# Antibody swaps against a putative quinol monooxygenase

The target is a putative quinol monooxygenase from Actinomycetes.

Target sequence: MSYVVRATWTSTADSVDVIGEVLRELAPLSRQEPGNELYVVHQEPNQPLVFHLFEVYTDEEAYRAHGESDHFQRLAVEKAIPILKSREREFHLTLDF

Starting antibody Fv, numbered sequentially along each chain: VH: EVQLVESGGGLVQPGGSLRLSCAASGFTNGDVYMDWVRQAPGKGLEWVADVFVLKLEPIYNQRFKGRFTLSVDRSKNTLYLQMNSLRAEDTAVYYCARGDRFTDVLAYWGQGTLVTVSS VL: DIQMTQSPSSLSASVGDRVTITCKASQDIRSFLAWYQQKPGKAPKLLIYSGALLQTGVPSRFSGSGSGTDFTLTISSLQPEDFATYYCQQSYDYPLTFGQGTKVEIK

This is the structural model for those sequences.
């Protein structure tokens, strides 16, 4: 079983470009983490301020390592999170089918 | 280790004021929620207020409308609850709680401080 | 405000029993639900988050299920240290709200 994180980052008109730039750099760095299995940034076509992050990690410990990484600190904590309108996360487990 | 220690509880007369403090470890990144939750004697849990420490924009339970103010001093790793115009029904144990940085769920709790509002 | 209704308000059970506590939300809260255990004179302790995920260090006899409006906490084999009051709590929307509590008495 893998650990699934479904995150929603809602920006504002003033912050959306910075948030997009952060995610452009954060996503490939996150995919390089040993415990990351998938990291997909996506949007609904009519919601340009809302970024959905579909993330899969080998386990919860791998997800916590992601949150403690230098790239997460630099890009998410220091740049994006302070200027996001909102940030929501849901946690699931994969099923073995 | 995350530790939360509340202080400032005590006996106060109706209409009085009291400031609660919560000394906290683990404010290293500031991307955590900090909450006040209270419990009247023999009753259930009632959420009072929280703040996302990185943004310092408190949200309050409207039930306490203007009487309670939450603040954070990040330099001291301390959360405050200023309580004004206290009433007998505000008698409760007041808990400080902190969200897990990664899930936001209130995983860390202090042992509480008792506030008694009585003539 | 989202109201959280727990059932039953109290129960008595023997060591080894399966115990089931339910929590119903007044509107869809998806999986933004946590379960807490509280012993007399102590702070609440987190057991379950996101409706079904076990908090680190919590015994596997505790499990959570449900989504939307109907949630269940199950203790598969009640132990003496499980004598406590249990609360559900939603974090879908402000104000955060708790259920009224379920007191579990071992008898």

All structures and binding changes here are computed predictions, unconfirmed by measurement.

## Trial 1

Q: Heavy-chain L54I/R101E replaces Leu54, which packs against target Ile81 and Pro82, and Arg101, which hydrogen-bonds to target Gly67's backbone. Where is it predicted to land relative to the baseline, our starting design?

A: Far below it. Ile54 keeps only Pro82, and Glu101 loses the hydrogen bond, though heavy-chain Asp31 gains a salt bridge to target Arg87. An acid may be unwelcome near target Glu68.

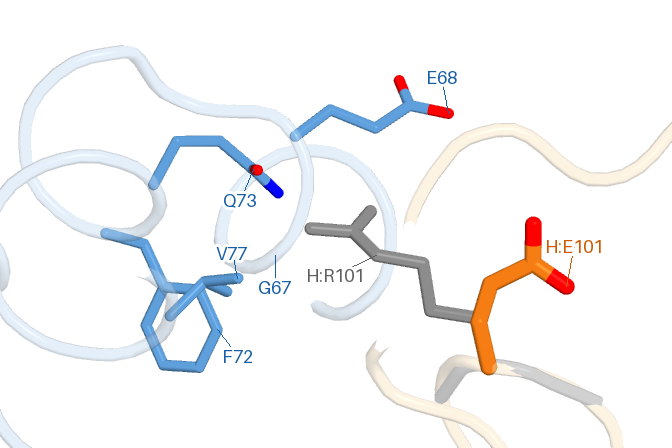
Heavy-chain R101E near target Gly67 and Glu68, with the old side chain gray, the new one orange and target residues blue. Dashes in these pictures mark polar contacts in a single prediction; the description keeps to bonds found in a majority of the models.

## Trial 2

Q: Heavy-chain Asp31 rests against target Val77, while light-chain Tyr49 hydrogen-bonds to target Tyr3 and Glu60 and packs against Phe91. Would you expect heavy-chain D31I with light-chain Y49R to destabilise the complex?

A: Yes, it is likely greatly destabilised. No reliable pose emerges, so contacts cannot explain why.

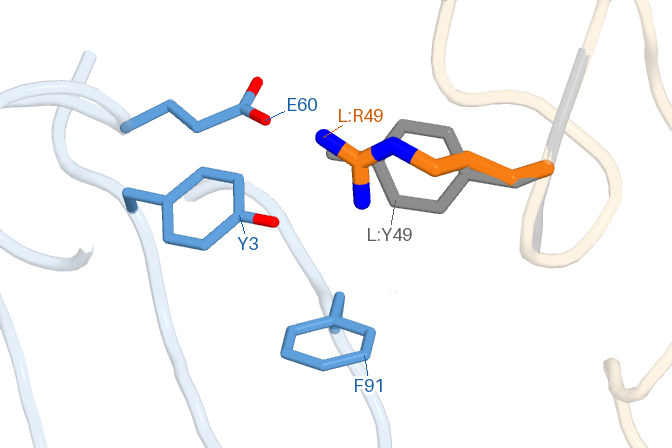
Light-chain Y49R, overlaid on the baseline pose, near target Tyr3, Glu60 and Phe91.

## Trial 3

Q: Heavy-chain Asn29 hydrogen-bonds to target Gln73, and light-chain Leu53 lies against target Phe91 and Leu93. Does heavy-chain N29W with light-chain L53I weaken predicted binding?

A: Yes, greatly. The pose is uncertain, so any blame on tryptophan's bulk or isoleucine's branching is conjecture.

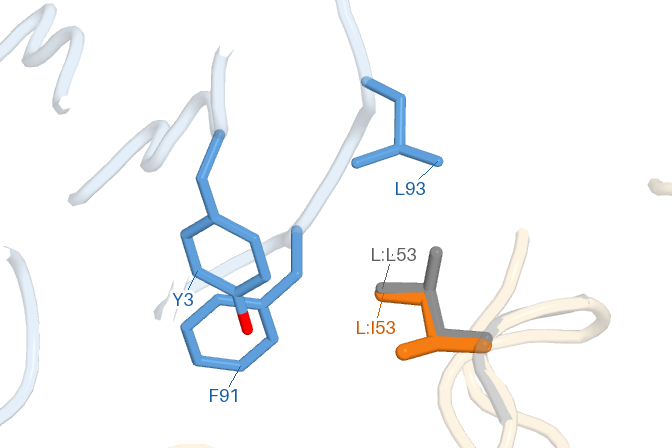
Light-chain L53I, overlaid on the baseline pose, near target Phe91 and Leu93.

## Trial 4

Q: Light-chain Phe32 packs against target Glu88 and Glu90, while light-chain Ser91 has no stable contact. Is F32K/S91R predicted to outperform the baseline?

A: It is, and it becomes the baseline. Lys32 hydrogen-bonds to target Arg89's backbone, while Arg91 makes no lasting contact. Heavy-chain Asn29 gains packing with target Val77, and heavy-chain Asp31 a salt bridge to target Arg87. A polar residue may suit this acidic patch better than a ring.

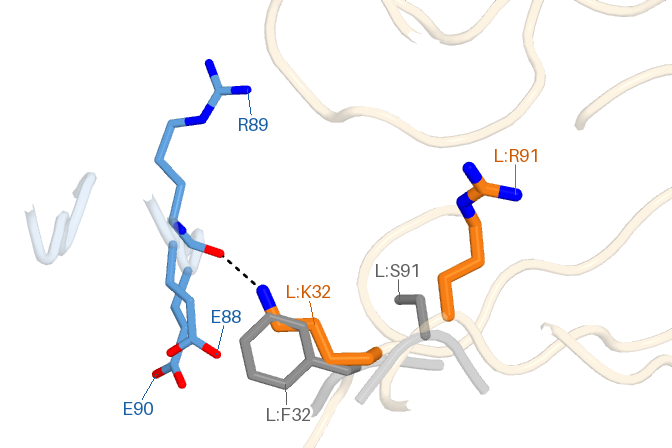
Light-chain F32K/S91R near target Glu88, Arg89 and Glu90.

## Trial 5

Q: Heavy-chain Pro58 has no stable contact, and light-chain Lys32 bonds to target Arg89's backbone. Does heavy-chain P58I with light-chain K32N reduce predicted affinity?

A: No, it raises it, and both swaps join the baseline. Ile58 makes no lasting contact, and Asn32 only grazes target Glu90. Heavy-chain Arg101 loses its bond to target Gly67, and light-chain Arg30 its salt bridge to target Glu88. The contacts do not explain the gain.

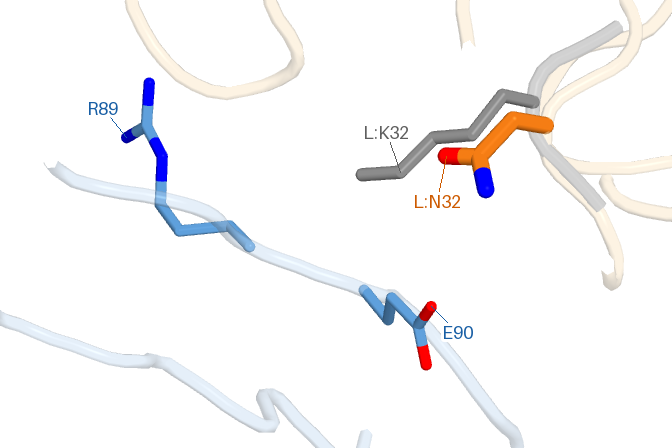
Light-chain K32N near target Arg89 and Glu90.

## Trial 6

Q: Heavy-chain Asp31 now pairs with target Arg87, and heavy-chain Thr103 packs against target Phe91. Where is D31N/T103D predicted to land relative to the baseline?

A: Far below it, with no dependable pose. Neutralising a salt-bridging acid and placing a charge beside an aromatic ring could both be costly.

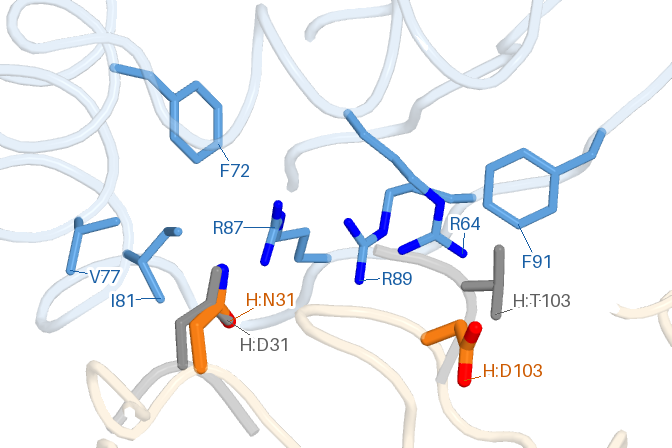
Heavy-chain D31N/T103D, overlaid on the baseline pose, near target Arg87 and Phe91.

## Trial 7

Q: Light-chain Arg30 forms a salt bridge with target Glu90, and light-chain Tyr49 contacts target Tyr3, Glu60 and Phe91. Would you expect R30N/Y49I to destabilise the complex?

A: Yes, probably severely. Asn30 merely brushes Glu90 and Ile49 Phe91, although heavy-chain Arg101 regains target Gly67. Losing the charge pair and the tyrosine's bonds plausibly outweighs that recovery.

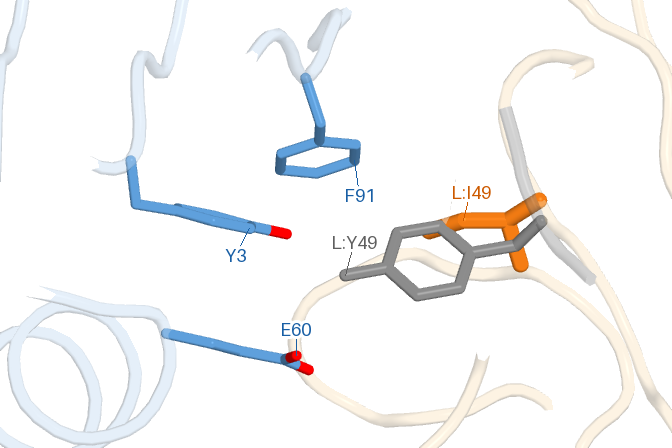
Light-chain Y49I near target Tyr3, Glu60 and Phe91.

## Trial 8

Q: Heavy-chain Leu54 sits against target Ile81 and Pro82, and light-chain Tyr49 hydrogen-bonds to target Tyr3 and Glu60. Does heavy-chain L54W with light-chain Y49F weaken predicted binding?

A: Yes, greatly, and the pose is unresolved. Phenylalanine lacks tyrosine's hydrogen-bonding hydroxyl, and tryptophan may not fit, but the two effects cannot be separated.

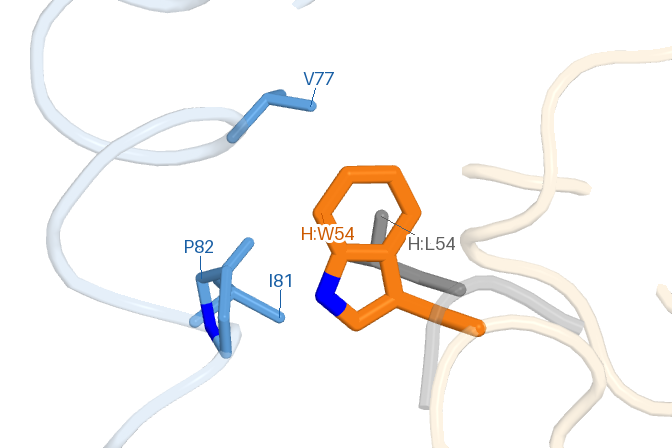
Heavy-chain L54W near target Val77, Ile81 and Pro82.

## Trial 9

Q: Heavy-chain Phe102 packs against target Tyr63, Arg64, Gly67 and Glu68, and its backbone bonds to Tyr63 and Arg89. Light-chain Ser50 skims target Phe91. Is heavy-chain F102L with light-chain S50K predicted to outperform the baseline?

A: No, it underperforms. Leu102 loses Gly67, Glu68 and the bond to Tyr63. Lys50 packs against Phe91 and bonds to Arg89's backbone, and heavy-chain Arg101 regains Gly67. These additions apparently cannot replace a broad ring lying along the helix.

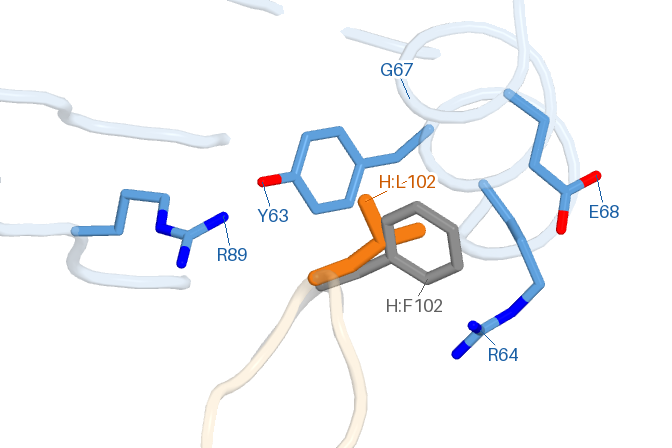
Heavy-chain F102L near target Tyr63, Arg64, Gly67 and Glu68.

## Trial 10

Q: Heavy-chain Thr103 touches target Phe91, and heavy-chain Asp104 forms a salt bridge with target Arg89. Does T103D/D104T reduce predicted affinity?

A: Yes, it does. Asp103 only grazes target Arg87 and Arg89, and Thr104 has no stable contact. Heavy-chain Phe102 loses target Glu68 and its bond to Tyr63, though heavy-chain Leu54 gains target Val77. The acid seems poorly placed one position earlier.

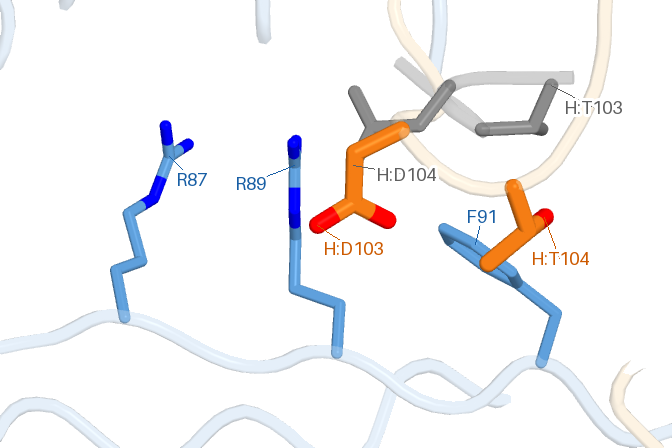
Heavy-chain T103D/D104T, with the old binder overlaid on the new pose, near target Arg87, Arg89 and Phe91.

## Trial 11

Q: Heavy-chain Phe52 packs against target Ile81, and heavy-chain Arg101 currently pairs with target Glu68. Where is F52L/R101F predicted to land relative to the baseline?

A: Far below it. Leu52 loses Ile81, while Phe101 packs against target Phe72 and makes a backbone bond to Arg89. Heavy-chain Asn29 and Asp31 lose their holds on target Gln73, Val77 and Arg87, suggesting that the neighbouring loop is disturbed too.

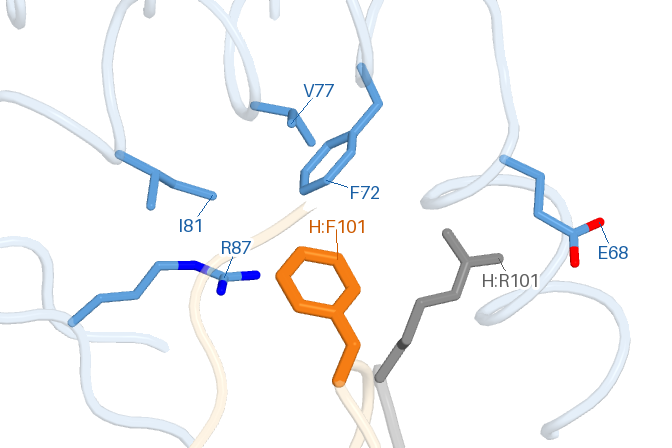
Heavy-chain R101F near target Glu68 and Phe72.

## Trial 12

Q: Heavy-chain Gly99 has no stable contact, and heavy-chain Thr103 rests against target Phe91. Would you expect G99A/T103I to destabilise the complex?

A: No, it is likely stabilised, and this becomes the baseline. Ile103 keeps Phe91, and Ala99 makes no lasting contact. Heavy-chain Arg101 gains a backbone bond to target Arg89, while light-chain Arg30 approaches the like-charged target Arg6. Isoleucine may match the nonpolar ring better, and alanine may stiffen the loop.

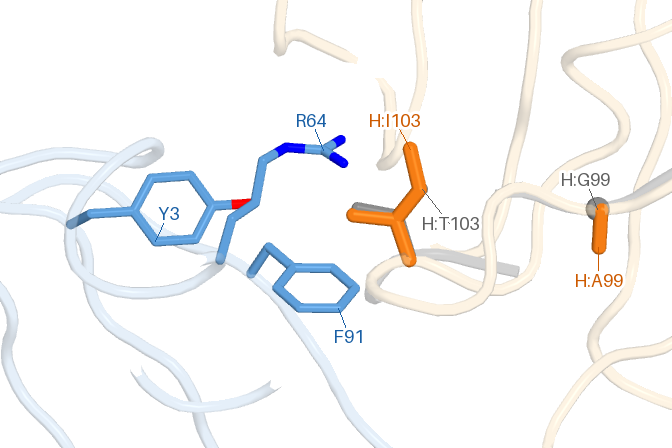
Heavy-chain G99A/T103I near target Tyr3, Arg64 and Phe91.

## Trial 13

Q: Heavy-chain Phe102 spans target Tyr63, Arg64, Gly67 and Glu68, and heavy-chain Ile103 packs against target Phe91. Does F102Q/I103F weaken predicted binding?

A: Yes, greatly. Gln102 adds a bond to Tyr63's backbone but gives up Gly67 and Glu68. Phe103 contacts target Tyr3, Glu60, Tyr63 and Phe91, while light-chain Tyr49 loses Phe91. The new ring may crowd that tyrosine, so broader contact need not help.

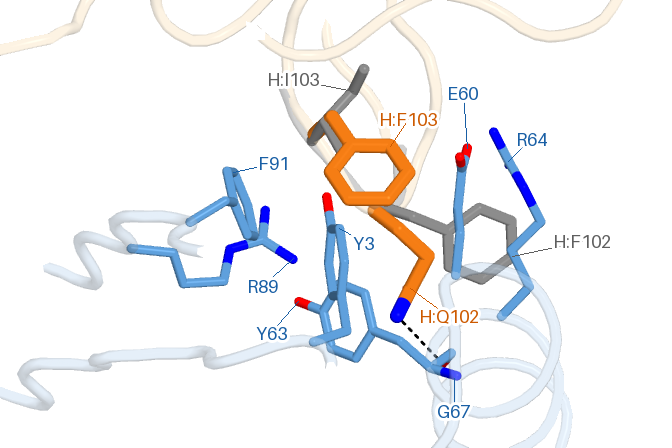
Heavy-chain F102Q/I103F near target Tyr3, Glu60, Tyr63 and Phe91.

## Trial 14

Q: Heavy-chain Arg101 now bonds to target Gly67 and Arg89, and light-chain Leu53 packs against target Phe91 and Leu93. Is heavy-chain R101K with light-chain L53V predicted to outperform the baseline?

A: No, it underperforms. Lys101 keeps only the Arg89 bond, and Val53 just skims its neighbours, although light-chain Asn32 gains a bond to target Glu90 and light-chain Ser50 packs against Phe91. Both shorter side chains may lack the necessary reach.

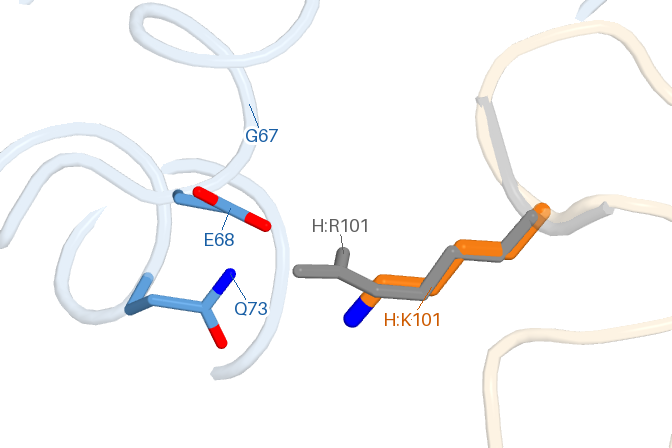
Heavy-chain R101K near target Gly67, Glu68 and Gln73.

## Trial 15

Q: Heavy-chain Phe52 touches target Ile81, and heavy-chain Phe102 covers target Tyr63, Arg64, Gly67 and Glu68. Does F52L/F102G reduce predicted affinity?

A: Yes, sharply, and no trustworthy pose remains. Removing both rings probably sacrifices too much packing.

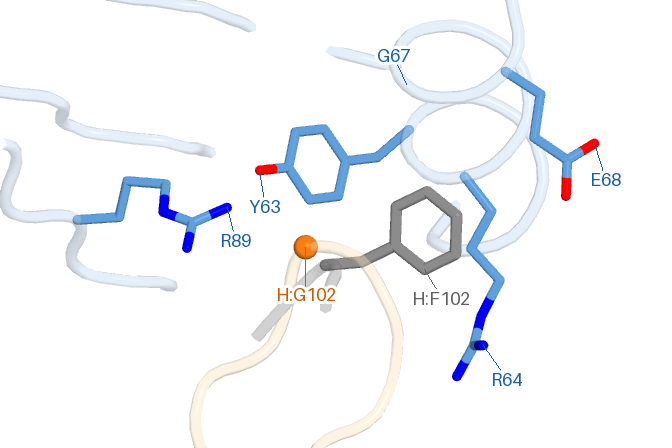
Heavy-chain F102G near target Tyr63, Arg64, Gly67 and Glu68.

## What the predictions favor

The best design comes from trial 12 and carries heavy-chain P58I/G99A/T103I and light-chain F32N/S91R. It is predicted to bind far better than the start, with a confidently modelled interface.

Final sequence: VH: EVQLVESGGGLVQPGGSLRLSCAASGFTNGDVYMDWVRQAPGKGLEWVADVFVLKLEIIYNQRFKGRFTLSVDRSKNTLYLQMNSLRAEDTAVYYCARADRFIDVLAYWGQGTLVTVSS VL: DIQMTQSPSSLSASVGDRVTITCKASQDIRSNLAWYQQKPGKAPKLLIYSGALLQTGVPSRFSGSGSGTDFTLTISSLQPEDFATYYCQQRYDYPLTFGQGTKVEIK

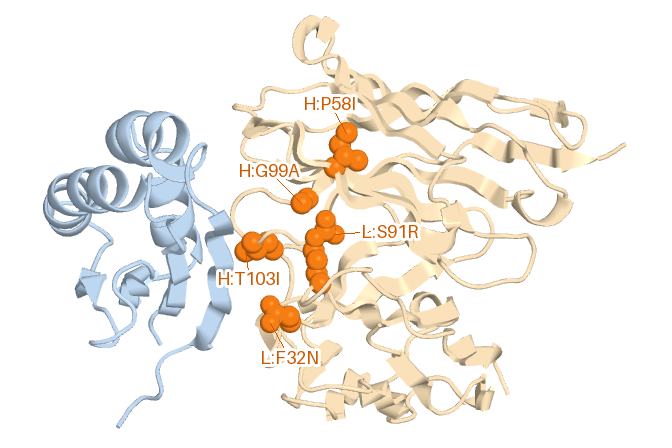
The whole final complex, with the target pale blue, the binder pale orange and side chains differing from the start as orange spheres.

Every trial pairs two swaps, so individual preferences are inferences. The predictions favor a heavy-chain CDR3 with Arg101 reaching target Gly67, aromatic Phe102 along the Tyr63 helix, and medium-sized, nonpolar Ile103 against target Phe91. Its acids, Asp100 and Asp104, pair with target Arg64 and Arg89.

Elsewhere on the heavy chain, they favor keeping hydrophobic Phe52 and Leu54 at the target's Ile81 and Pro82 patch, and polar Asn29 at target Gln73. On the light chain, they favor Tyr49's ring and hydroxyl at target Phe91, Tyr3 and Glu60, Leu53 against target Phe91 and Leu93, and positive Arg30 and a polar residue at 32 near target Glu90.

The swaps to avoid, going by these predictions, are those that remove the rings at heavy-chain 52 or 102, replace heavy-chain Arg101 or light-chain Tyr49, or put an acid or a bulky ring at heavy-chain 103.